Target, a MADS-box domain-containing protein from Pleosporales: MTPTSRQALPHTRSRRAANNNFQKLTKTLHQKLTKLCLEYDTQVYFLAYRNGRFSGFVSANEAGQPWLPPGQETLVGLTHY

Starting binder, a nanobody: EVQLVESGGGLVQPGGSLRLSCVGSGRIFRRNIMGWYRQAPGQEPEFLARIGIKGYTRYADSVKGRFTISRDLAKSTVYLQMDYLKPEDTAVYYCNALNNVRGESAWGQGTQVTVSS

The two are predicted to dock like this:
Amino acid sequence: MTPTSRQALPHTRSRRAANNNFQKLTKTLHQKLTKLCLEYDTQVYFLAYRNGRFSGFVSANEAGQPWLPPGQETLVGLTHY
Amino acid sequence: EVQLVESGGGLVQPGGSLRLSCVGSGRIFRRNIMGWYRQAPGQEPEFLARIGIKGYTRYADSVKGRFTISRDLAKSTVYLQMDYLKPEDTAVYYCNALNNVRGESAWGQGTQVTVSS
Repeated sequence: MTPTSRQALPHTRSRRAANNNFQKLTKTLHQKLTKLCLEYDTQVYFLAYRNGRFSGFVSANEAGQPWLPPGQETLVGLTHY
Repeated sequence: EVQLVESGGGLVQPGGSLRLSCVGSGRIFRRNIMGWYRQAPGQEPEFLARIGIKGYTRYADSVKGRFTISRDLAKSTVYLQMDYLKPEDTAVYYCNALNNVRGESAWGQGTQVTVSS
């Protein structure tokens, strides 16, 4: 039995690589959401939940305050096709 | 330091037209949604029109069909063409630059428009 064997290094590197890929994708998504907001005068409320944590991106309204999405009944009617 | 300067306001008869101009920097136009607002005495500011950095436009229902926002990027200028003016359009008109990601805005000094019979 060695302290640096299979239970530590291979698993840790695989988890680290997956977390790095998630962070890169999230950064790219935020850049695209920023372009959507500024280039197309779009309000965005984006919320993600992963591993017990919320993250997201919220644009500002014309008063400089966080934009508030409509109520849940309106949101349930949306599709993502 | 003044970043946005409006001009073109004045006195006009009902049914007349005016074109407002707002000069800023190219940096402002590349980084902000440009817009026009107005405020009459004792009233809250009213949104009129916006144009995004790619040229997408949006109008308030109250002015749709009568007002047109446009821009000339080479001159770093945004315009508000106002047609079929009514006495109710009397107000100070403001140019605005909004970054709707950072929540930052800048305002011009305003230009008076008076529509009087």

The target site combines helix residues T34 and C37 to Y40, strand residues F57 and V58, and loop residues D41, T42, S59 to E62 and G64. Numbering is sequential along each chain, not an antibody scheme, and every replacement is in the binder. All structures and outcomes here are computed, not measured.

## Design 1

Q: Is K54L with R58Q and N100E an upgrade?

A: No, a large predicted downgrade. In the starting binder, K54 touches target E39, R58 forms a salt bridge with target D41, and N100 hydrogen-bonds to the target backbone at C37 and T42. The variant has no reliable pose, and the blame cannot be divided.

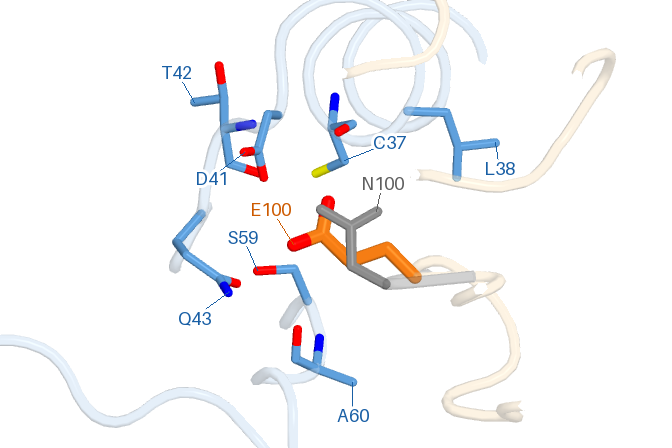
N100E overlaid on the earlier pose, with the old side chain gray, the new orange, and target residues including C37 and T42 blue. Here and below, any dashes link polar atoms that lie close in one sampled model; only those that persist from model to model count as bonds in the text.

## Design 2

Q: After V101N, does the binder bind more or less avidly?

A: Far less avidly, the prediction suggests. V101 in CDR3 nestles against target T34, C37, L38 and F57. The variant cannot be placed confidently, probably because polar asparagine suits this largely hydrophobic patch poorly.

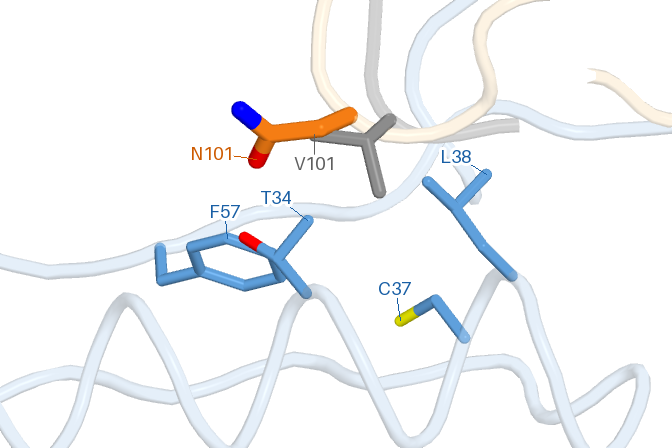
V101N beside target T34, C37, L38 and F57.

## Design 3

Q: Is binding preserved in the I33V variant?

A: Yes, predicted binding is essentially preserved. I33 in CDR1 rests against target D41, while valine touches both D41 and L38. Elsewhere, binder L98 gains contact with target N61, and binder S105 hydrogen-bonds to the backbone of target E62. These additions bring no clear benefit, so I33 stays.

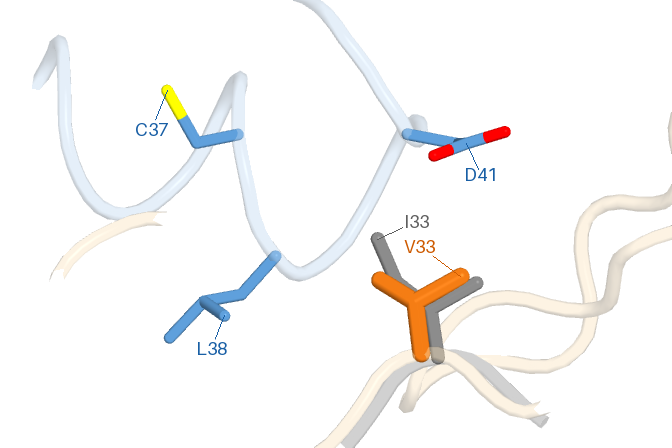
I33V beside target C37, L38 and D41.

## Design 4

Q: Is R58H an upgrade?

A: No, more of a predicted sidegrade. R58 in CDR2 engages target D41 through a salt bridge and a hydrogen bond to its backbone, whereas histidine only grazes it. Those bonds may be dispensable, or offset by the binder L98 and S105 contacts that appear here too. R58 stays.

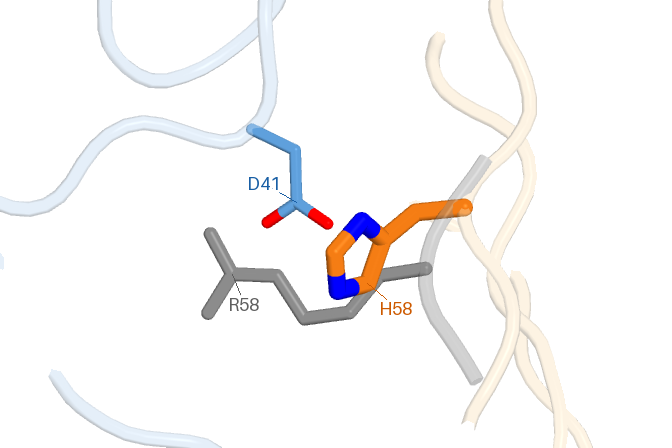
R58H beside target D41.

## Design 5

Q: After K54L, L98G and N100E, is binding more or less avid?

A: Much less avid, as modelled. The original side chains meet target E39, E62 and the C37 region, respectively, and no dependable pose emerges without them. K54L and N100E recur from design 1, but neither is isolated.

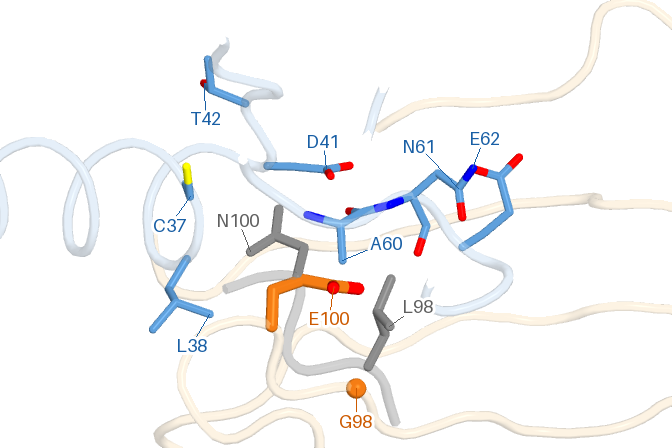
N100E and L98G overlaid on the earlier pose, near target C37, T42 and E62.

## Design 6

Q: Is binding preserved in the N100D variant?

A: No, predicted binding falls sharply, leaving the pose uncertain. Aspartate resembles asparagine in shape but cannot donate hydrogen bonds, as this CDR3 side chain probably does to the backbone of target C37 and T42. It also brings negative charge near target D41.

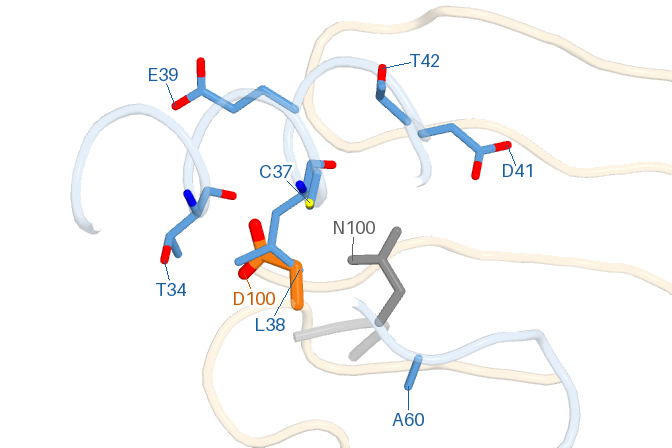
N100D overlaid on the earlier pose, near target C37, D41 and T42.

## Design 7

Q: Is G103L an upgrade?

A: No, a steep computed downgrade. G103 in CDR3 only brushes target A60 and G64, and the variant has no trustworthy pose. Lost contacts explain little, so perhaps the loop needs glycine's small size or backbone freedom.

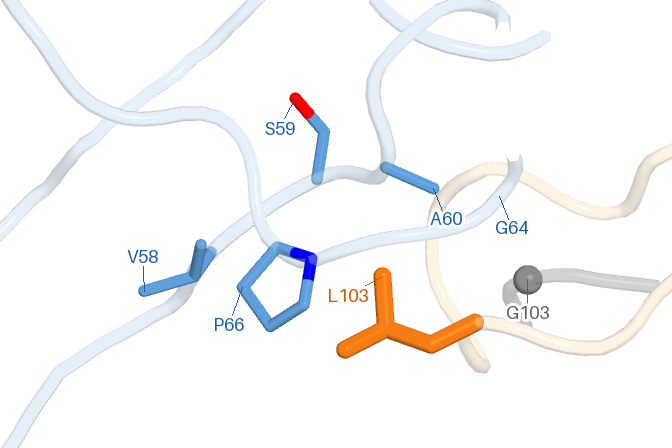
G103L beside target S59, A60 and G64.

## Design 8

Q: After K54H, N99M and N100L, is binding more or less avid?

A: Far less avid, by prediction, with no clear pose. Binder K54 originally touches target E39, and binder N99 skims target L38. Leucine cannot make N100's side-chain hydrogen bonds, a plausible cause, though the other replacements may contribute.

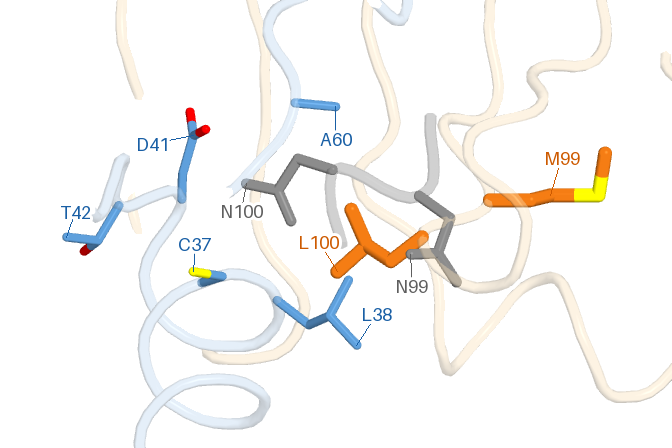
N100L and N99M overlaid on the earlier pose, near target C37, L38 and T42.

## Design 9

Q: Is binding preserved in the N100A variant?

A: No, it is predicted to be greatly reduced, and the pose is unresolved. Alanine adds neither charge nor bulk, which suggests that losing the amide's bonds to target C37 and T42 is damaging enough.

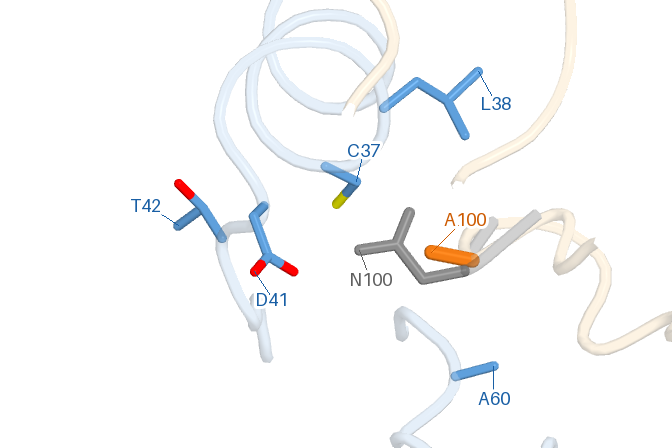
N100A beside target C37, T42 and A60.

## Design 10

Q: Is G52K with K54T and Y56F an upgrade?

A: No, a major predicted downgrade. These CDR2 positions originally line target L38, E39 and Y40. Lysine may crowd the space at binder G52, but with simultaneous replacements and no reliable pose, that is conjecture.

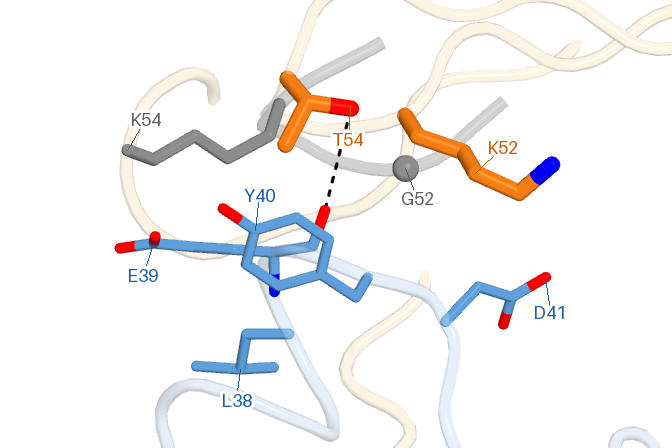
K54T and G52K beside target L38, E39 and Y40.

## Design 11

Q: After I53A, Y56F and L98P, is binding more or less avid?

A: Much less avid, the model suggests, with no convincing pose. Alanine trims the side chain lying against target L38 and E39, phenylalanine drops a hydroxyl from the ring touching target Y40, and proline may distort CDR3 near target E62. Any could contribute.

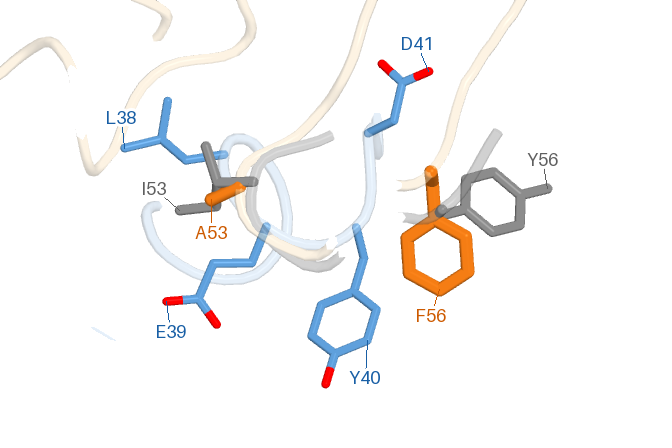
Y56F and I53A beside target L38, E39 and Y40.

## Design 12

Q: Is binding preserved with Y56T, L98F and N100R?

A: No, predicted binding is reduced, though less severely than in the earlier losses. The original residues contact target Y40, E62 and the C37 region, while their replacements cannot be located confidently. Losing binder N100 is a likely factor. The starting binder remains the best design so far.

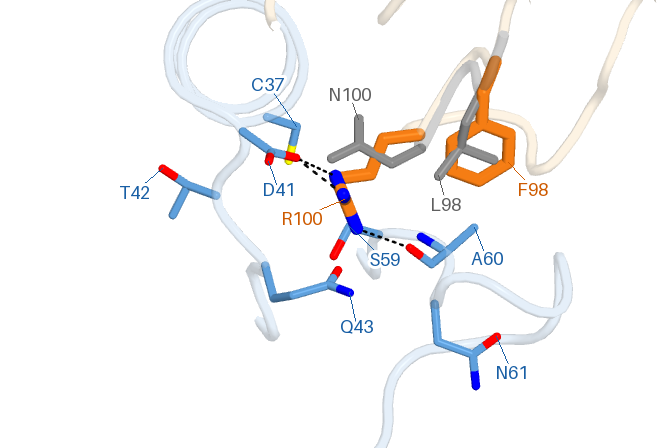
N100R and L98F beside target C37, D41, T42 and N61.

## Design 13

Q: Is K54S an upgrade?

A: Yes, a predicted upgrade. K54 in CDR2 lies against target E39 without forming a salt bridge, despite their opposite charges. Serine keeps the contact and adds a hydrogen bond to that residue's backbone, so a short polar group seems to fit better. K54S is carried forward.

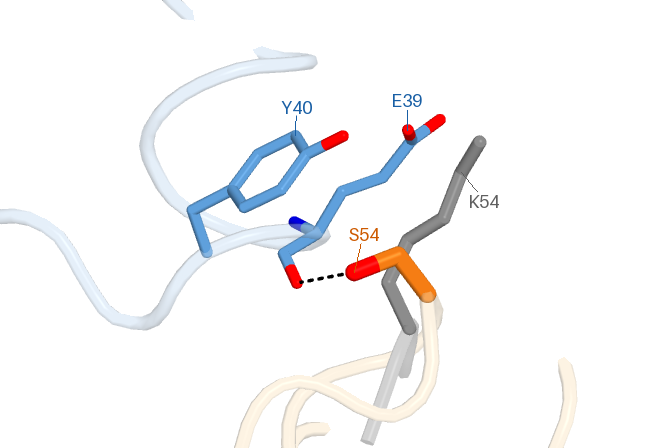
K54S beside target E39 and Y40.

## Design 14

Q: After adding I53L, does the binder bind more or less avidly?

A: More avidly, according to the prediction. Both versions of this CDR2 residue touch target L38 and E39 and form a backbone-to-backbone hydrogen bond with L38. The contacts do not explain the gain, though leucine's different branching may fit more comfortably. I53L joins K54S.

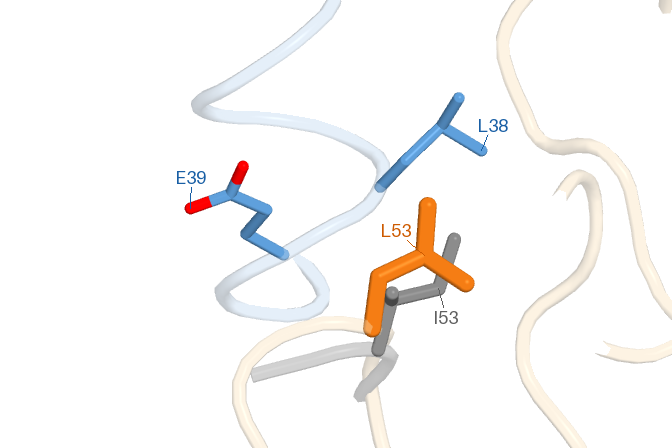
I53L beside target L38 and E39.

## Design 15

Q: Is binding preserved when I28V, I33L and L98F are added?

A: Preserved and improved, as modelled. In the best design so far, binder L98 scarcely reaches target N61, whereas the larger phenylalanine lies against both N61 and E62. Binder framework residue Y37 also gains a hydrogen bond to target E62. In CDR1, position 33 keeps its contacts with target L38 and D41, and position 28 has no steady contact either way. F98 is a plausible contributor but is not tested alone. All three are carried forward.

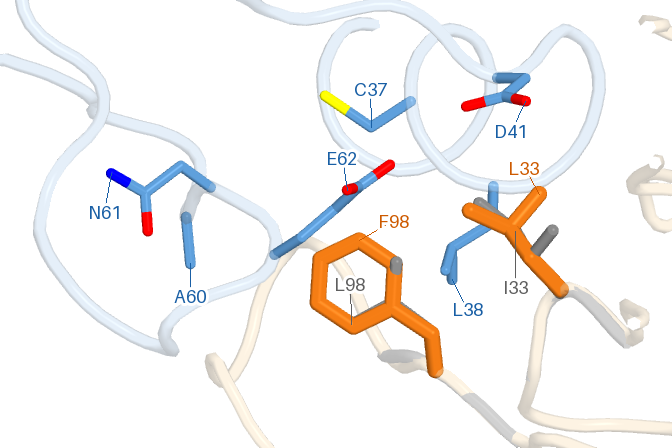
I33L and L98F beside target L38, D41, N61 and E62.

## Design 16

Q: Is Y56K with F98W and N100H an upgrade?

A: No, a large predicted downgrade. Binder K56 still touches target Y40 but loses D41, while binder W98 retains target N61 and E62. Binder H100 keeps the backbone bond to target A60 and gains a hydrogen bond to target D41, but loses those to the C37 and T42 backbone. That loss is the likeliest cause, given the earlier N100 results. None of these replacements is kept.

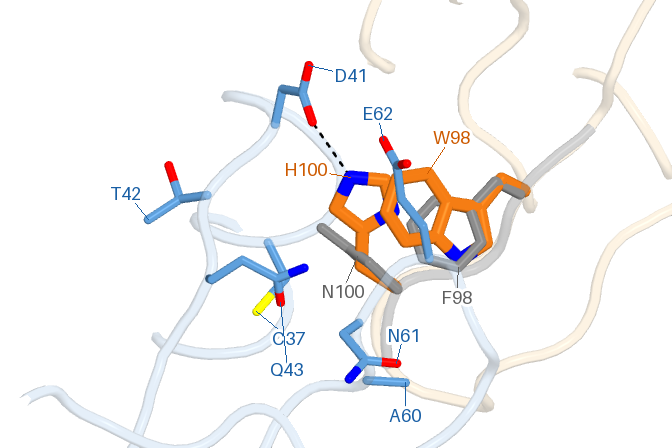
N100H and F98W beside target C37, D41, N61 and E62.

## The final design

The best design overall is design 15, which carries I28V, I33L, I53L, K54S and L98F. It is predicted to bind far better than the starting binder, with a confidently modelled interface.

Final sequence: EVQLVESGGGLVQPGGSLRLSCVGSGRVFRRNLMGWYRQAPGQEPEFLARIGLSGYTRYADSVKGRFTISRDLAKSTVYLQMDYLKPEDTAVYYCNAFNNVRGESAWGQGTQVTVSS

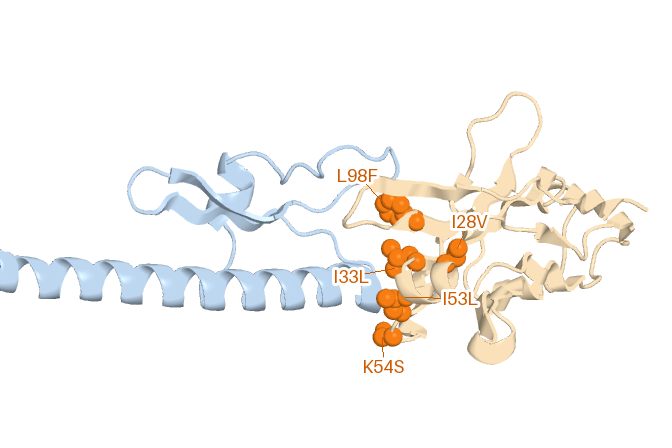
The final complex, with the target pale blue, the binder pale orange, and side chains that differ from the start as orange spheres.

## What this target wants

In the binder's CDR3, the predictions favor asparagine at 100 to hydrogen-bond with the target backbone at C37 and T42, hydrophobic valine at 101 against target T34, C37, L38 and F57, and glycine at 103. In CDR2, they favor leucine at 53 and a small, hydrogen-bonding serine at 54 along target L38 to Y40.

Binder F98 against target N61 and E62 is favored as part of a set with V28 and L33. Binder Y37, R50, Y56 and R58 complete the interface around target Y40 and the acidic D41 and E62, although histidine is tolerated at 58, as is valine at 33.

The predictions argue against a polar replacement at binder 101, bulk at 103, and replacing N100, since every design that changes it fares worse.